Minibinder design against a lizard intestinal fatty acid-binding protein

The target is an intestinal fatty acid-binding protein from Lacertinae, a group of lizards.

Target sequence: MAFDGTWKVEKSENYEKFMEAMGINLVKRKLGAHDNLKIIIQQDGNKFTIKESSNFRTIEIVFNLKENFDYSLADGTELHGNWDLKGSQLVGTFNRKDNGKELKALREIEGDEMIQTYVYEGVTAKRIFKRG

The starting design is a 77-residue minibinder: NAEELREELEELFEDFLEFTNEPLYELRNGSVERRSGGASVRVSISEDFTLEKFLDFVEFVLEEIDELEREIRREEQ

The predicted pose of the binder on its target:
Amino acid sequence: MAFDGTWKVEKSENYEKFMEAMGINLVKRKLGAHDNLKIIIQQDGNKFTIKESSNFRTIEIVFNLKENFDYSLADGTELHGNWDLKGSQLVGTFNRKDNGKELKALREIEGDEMIQTYVYEGVTAKRIFKRG
Amino acid sequence: NAEELREELEELFEDFLEFTNEPLYELRNGSVERRSGGASVRVSISEDFTLEKFLDFVEFVLEEIDELEREIRREEQ
């Protein structure tokens, strides 16, 4: 499947500003900006298994497309929402439990890169991953 | 501001010490799994976590505090 494999973050664009908009404190923003993130994705039909490993914590997520679930960001922000595959894009639509505001996430493949885009309250960030 | 950053770093360090002082079996069981709908999310300490990596991060944050303080002084001049 197109997203299957191991992905390592190569660079981030506007990510600290996005985290600031999310209300993430300075220490955690620096932790996130320098997290050496690796993502392993396995898709089996509508079921995704995603293992996200950073310098200090690892998250393993199993979900089905279009089915809502709860997810905690690294800083403890609680989200409720789902991922869906719309054309060639993996589209995540989540709402924060603390204030109801929407966090949109997109993943798309461009050559040997996976582009992950976050949008929150008008602030857009990107994280660019390479296969590794 | 530098004071807030030092407070946040102190909290992270205390959390880290709590992890490292846990009995071995609780360190291995320091993960949290939550299920919702047909999904599951499991969070744990990374397998390649080391005290050295934590101390390197602490040093990095302290350098960021020093840089912030220098920026404040430049803006006050």

The site on the target spans a helical patch around L26 and V27, a loop carrying F56, and the strands that follow. The binder's second strand pairs with target T58 to V62, while its two helices lie against the helical patch. All structures and outcomes here are computed predictions that have not been tested experimentally. Each step mutates the best design so far, called the parent.

The S44T variant is predicted to be a weaker binder than the parent. Binder S44, in the second strand, pairs backbone to backbone with target T58. Threonine usually suits a strand and could make the same bond, so the contacts do not explain why the variant has no reliable placement on the target.

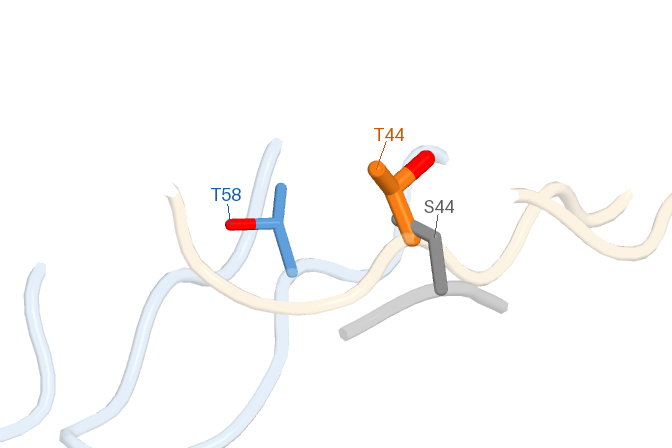
S44T beside target T58, with the old side chain gray, the new one orange and target residues blue. The close-ups each come from a single predicted structure, whose polar contacts are dashed; the text counts only contacts that most of the models share.

When you put L9Q, G37R and F54M into the binder, predicted affinity falls. The original residues, in the first helix, a loop and the second helix, only graze target V27, N68 and F56 respectively. The variant's position is uncertain; losing a flexible loop glycine or altering the hydrophobic residues may disturb the binder's own fold.

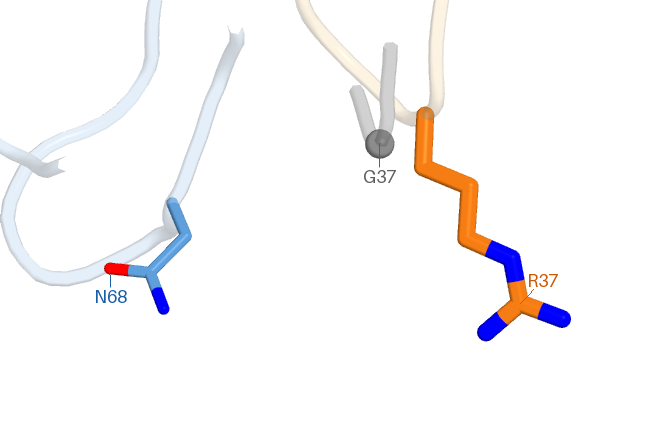
G37R near target N68.

The likely effect of L5M, L12M, F49L and F54W is that modelled binding gets weaker. In the parent, first-helix L5 and L12 rest on target L26 and V27, loop residue F49 lies against target F56, and binder F54 brushes that same ring. The replacements are all hydrophobic, suggesting that shape matters, but no dependable complex emerges to show how.

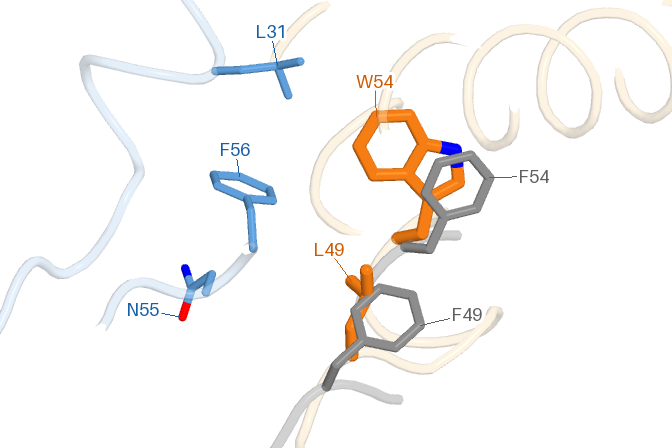
F49L and F54W with target L31, N55 and F56.

The variant with L9V, R42H and D48E is a weaker predicted binder than the parent. Binder R42 pairs with the backbone of target E60, while L9 and loop residue D48 of the binder make only glancing contact. The variant cannot be placed with confidence, and the cause stays open.

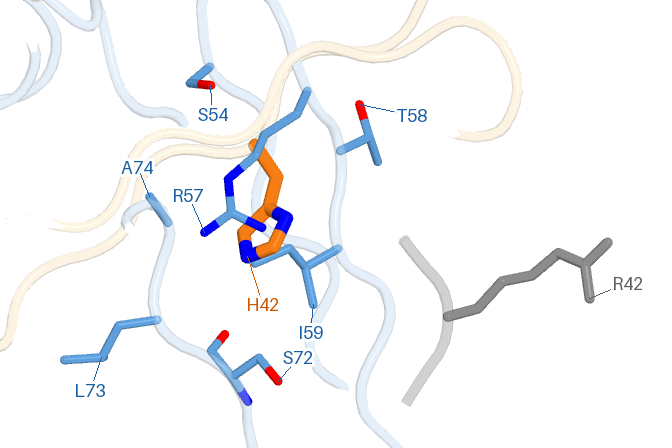
R42H laid onto the parent's pose, with target residues including R57, T58 and I59.

With S36I, S40G and K53S in the binder, computed affinity falls. First-strand S36 hydrogen-bonds to the backbone of target D70, second-strand S40 pairs with target V62, and second-helix K53 skims target F56. The new arrangement is unclear, but isoleucine lacks serine's hydroxyl and glycine tends to loosen strands, so either could contribute.

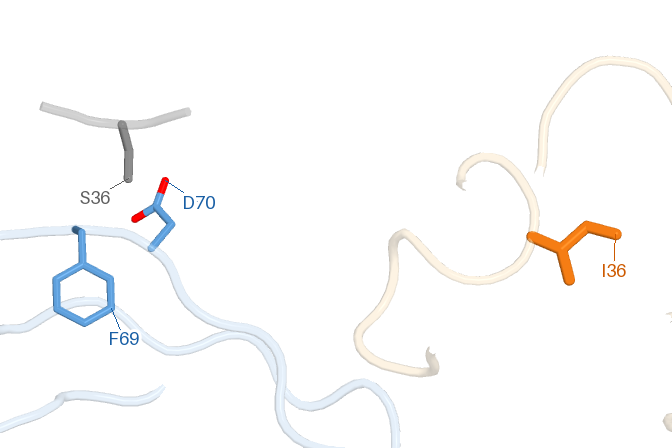
S36I laid onto the parent's pose, beside target F69 and D70.

The expected effect of S36P is weaker binding. Like isoleucine, proline cannot donate a side-chain hydrogen bond to target D70, and it may also distort the strand. The variant finds no settled position, and the starting design remains the parent.

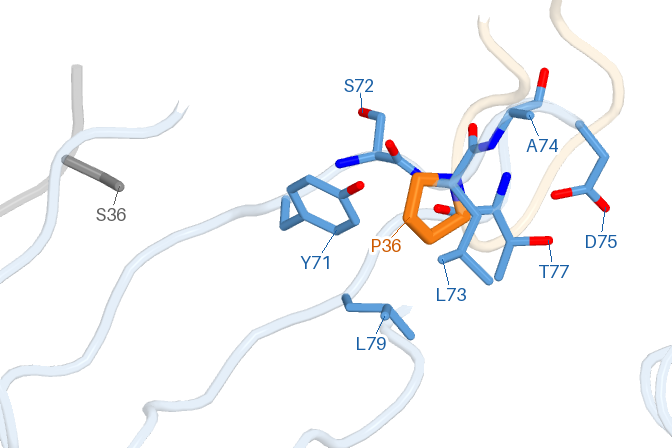
S36P laid onto the parent's pose, with target residues including Y71, S72 and L73.

The variant with E10R, D15N, P23I and V61M is predicted to be a far stronger binder than the parent. In the binder's first helix, N15 lies against target N25 and V27, where aspartate had no lasting contact. In its second helix, the longer M61 settles onto target V27, which valine only grazed. Binder R10 stays out of contact and I23 just reaches target F56, though removing a proline may steady the helix.

Elsewhere in the binder, F19 now meets target F56, E22 forms a salt bridge with target K28, L12 shifts from target V27 to L26, and S46 loses hydrogen bonds to the backbone of target R57 and T58. A better-seated first helix may explain the gain, but no single mutation can take the credit. All four carry forward.

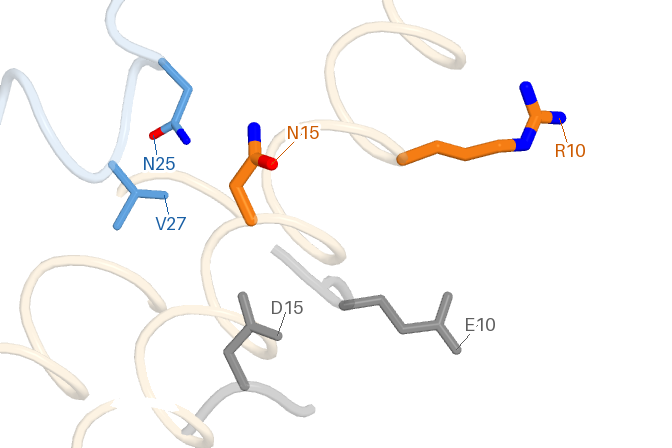
D15N and E10R with target N25 and V27, the old binder laid onto the new pose.

When you put E22F, R34H, A39S and K53I into this new parent, predicted affinity falls sharply. Binder F22 lies against target R57 but gives up glutamate's salt bridges to target K28 and R57. In the first strand, the shorter H34 loses arginine's hydrogen bond to target S72 and salt bridge to target E78. Binder E26 also loses its bridge to target R57. Binder S39 still sits on target F63 and F69, and I53 gains contact with target F56, so the lost charge pairs are a plausible cause.

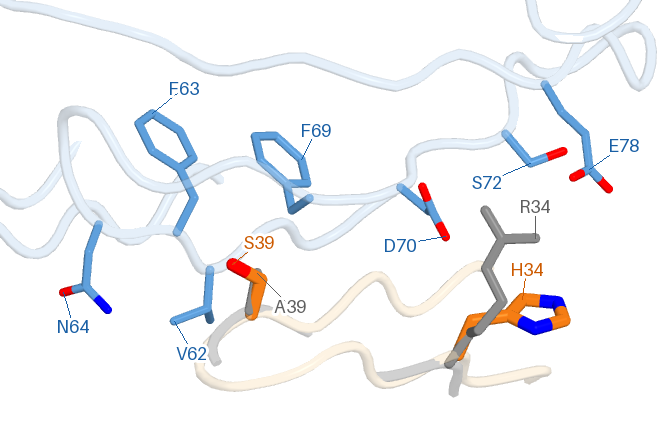
A39S and R34H with target residues including F63, F69, S72 and E78.

The likely effect of A2V, V41I and D48R is that modelled binding gets stronger. In the second strand, the larger I41 keeps valine's contact with target Y71 and also reaches target I61. Binder R48 hydrogen-bonds to the backbone of target N36 and S53, whereas aspartate only brushed target N55. Binder position 2 stays off the interface. Fuller hydrophobic packing and a long hydrogen-bond donor may both help, and this variant becomes the parent.

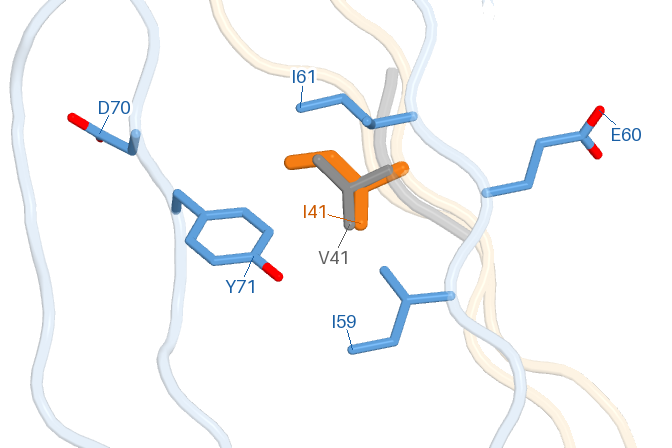
V41I among target I59, E60, I61, D70 and Y71.

The variant with E26A, I45P, S46G and M61V is predicted to bind more weakly than the parent. Binder A26 cannot keep the salt bridge to target R57, and returning to V61 gives up the contact with target V27. Loop residue G46 retains the backbone bond to target F56 but loses serine's packing and its bond to target S54. Binder P45 touches as lightly as isoleucine did, though it could strain the strand. Any of these may matter, and none is kept.

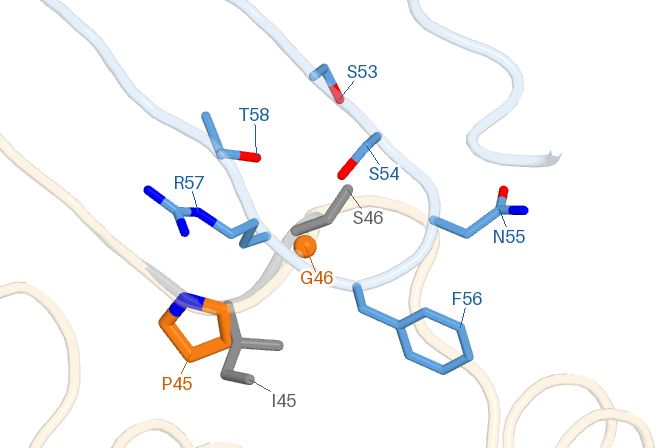
S46G and I45P along target S53 to T58.

Putting L12F, R34E, R42K and S44D into the binder lowers computed affinity. Binder K42 and D44 preserve the strand pairing, and F12 covers target V27 as well as L26. Binder E34, however, loses the bonds to target S72 and E78, swapping a complementary charge for a like one. That fits the earlier step containing R34H, although neither isolates the position.

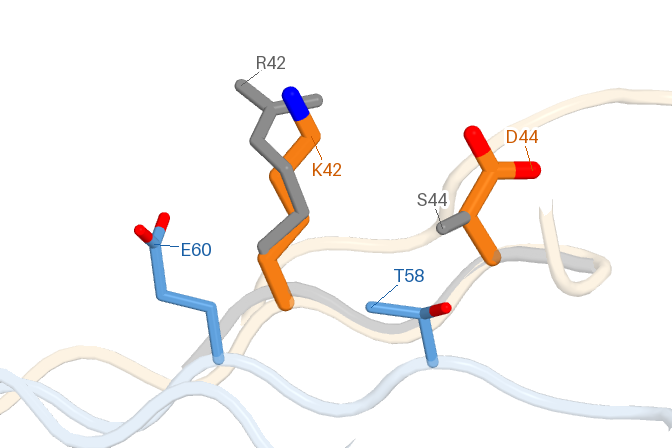
R42K and S44D opposite target E60 and T58.

The expected effect of L12V, E22I, I23V and I41N is much weaker binding. No trustworthy placement results, leaving only the parent's contacts as a guide. Binder I22 cannot bridge to target K28, and polar N41 seems ill suited to target I61 and Y71. The valines also shorten side chains facing target L26 and F56.

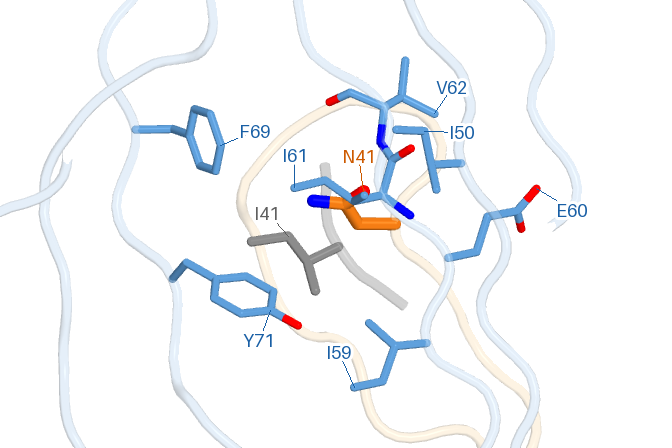
I41N laid onto the parent's pose, with target residues including I61, F69 and Y71.

The F16L variant is a stronger predicted binder than the parent. In the first helix, phenylalanine only grazed target V27, whereas leucine nestles against it. Binder E26 gains packing on target R57, while binder V43 loses it and E47 loses a hydrogen bond to target T58. The smaller side chain probably lets the helix fit better, and the mutation carries forward.

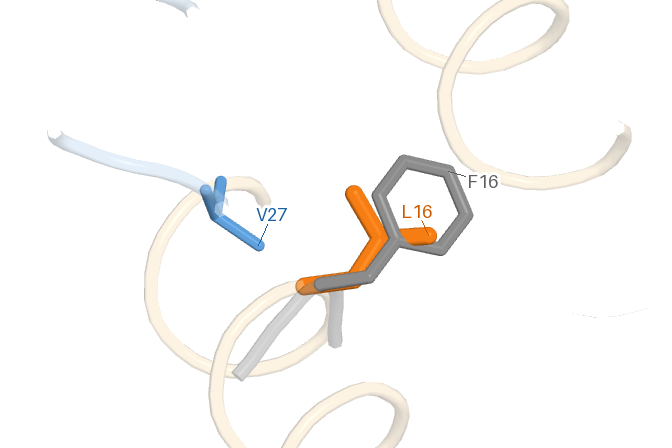
F16L beside target V27.

When you put F49L into this parent, predicted affinity falls. Leucine still contacts target F56 and even adds a backbone bond to target N55, but binder K53 comes away from target F56. An aromatic ring may partner that phenylalanine better, in line with the earlier step that included F49L.

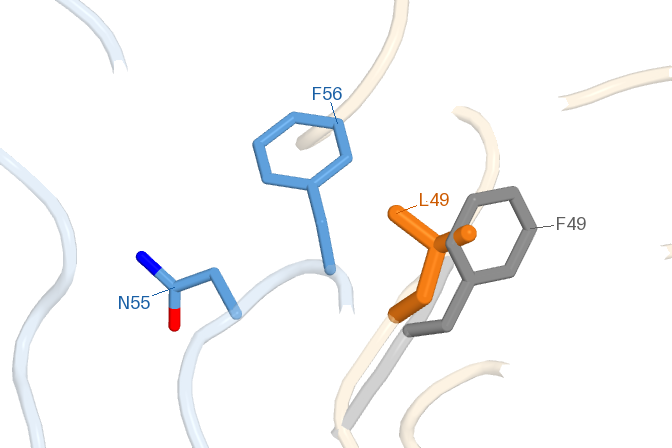
F49L with target N55 and F56.

The likely effect of E3A is that modelled binding gets neither stronger nor weaker. This position, at the start of the first helix, makes no lasting target contact with either side chain. The parent is retained.

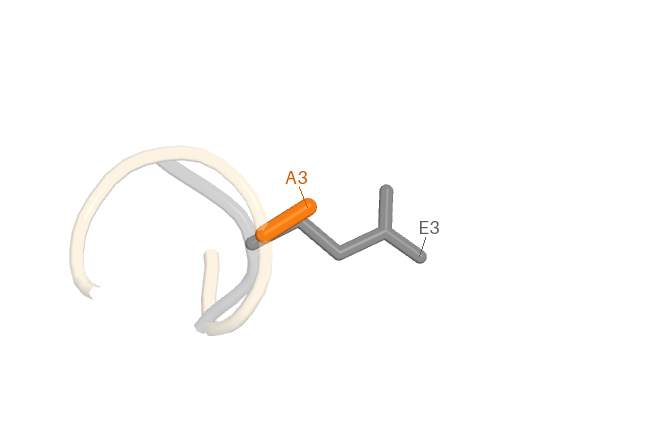
E3A, with no target residue close enough to draw.

The I45L variant is about the same as the parent in predicted binding. Both side chains, in the second strand, merely skim target F56, R57 and T58, so the swap changes little and is not kept.

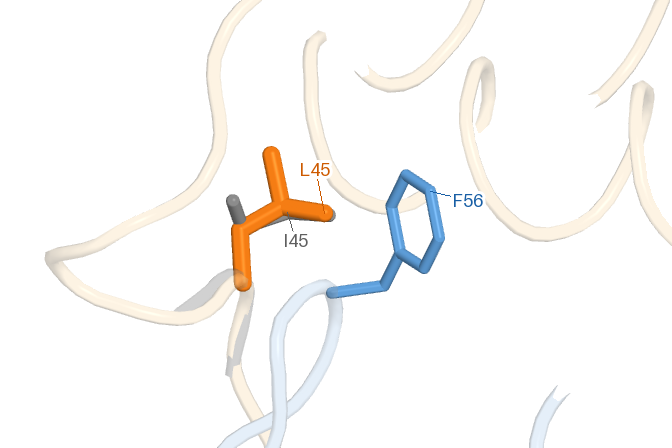
I45L near target F56.

The best design carries A2V, E10R, D15N, F16L, P23I, V41I, D48R and V61M. It is predicted to bind far better than the start, with a confidently modelled interface.

Final sequence: NVEELREELRELFENLLEFTNEILYELRNGSVERRSGGASIRVSISERFTLEKFLDFVEFMLEEIDELEREIRREEQ

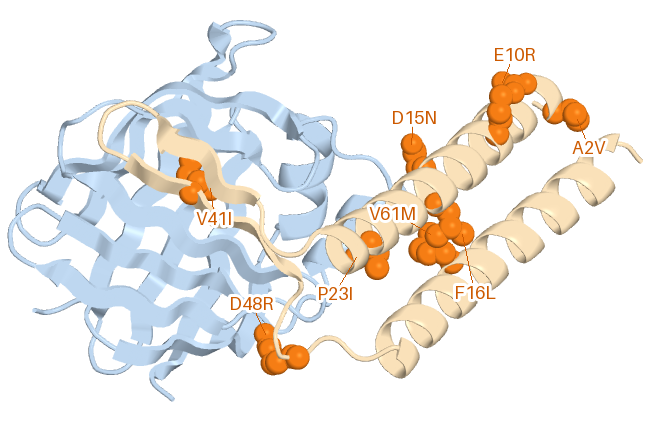
The final complex, with the target pale blue, the binder pale orange and side chains that differ from the start as orange spheres.

The predictions favor a binder that extends the target's sheet through S40, R42 and S44, with hydrophobic A39, I41 and V43 against target I59, I61, F63, F69 and Y71. They favor covering target L26 and V27 with binder L12, N15, L16, F19, F57 and M61, mostly nonpolar side chains, and surrounding target F56 with aromatic binder F49 and F57. Single mutations support leucine at binder position 16 and phenylalanine at 49.

Around these patches, the predictions favor complementary charges: binder E22, E26 and R34 facing target K28, R57 and E78 respectively. Binder S36, S46 and R48 supply hydrogen bonds to the target's backbone. On evidence that comes mostly from combined mutations, they argue against breaking these charge pairs, making binder position 41 polar, or introducing proline or glycine along the strands. Even a mild swap in the paired strand, such as S44T, can lower predicted affinity.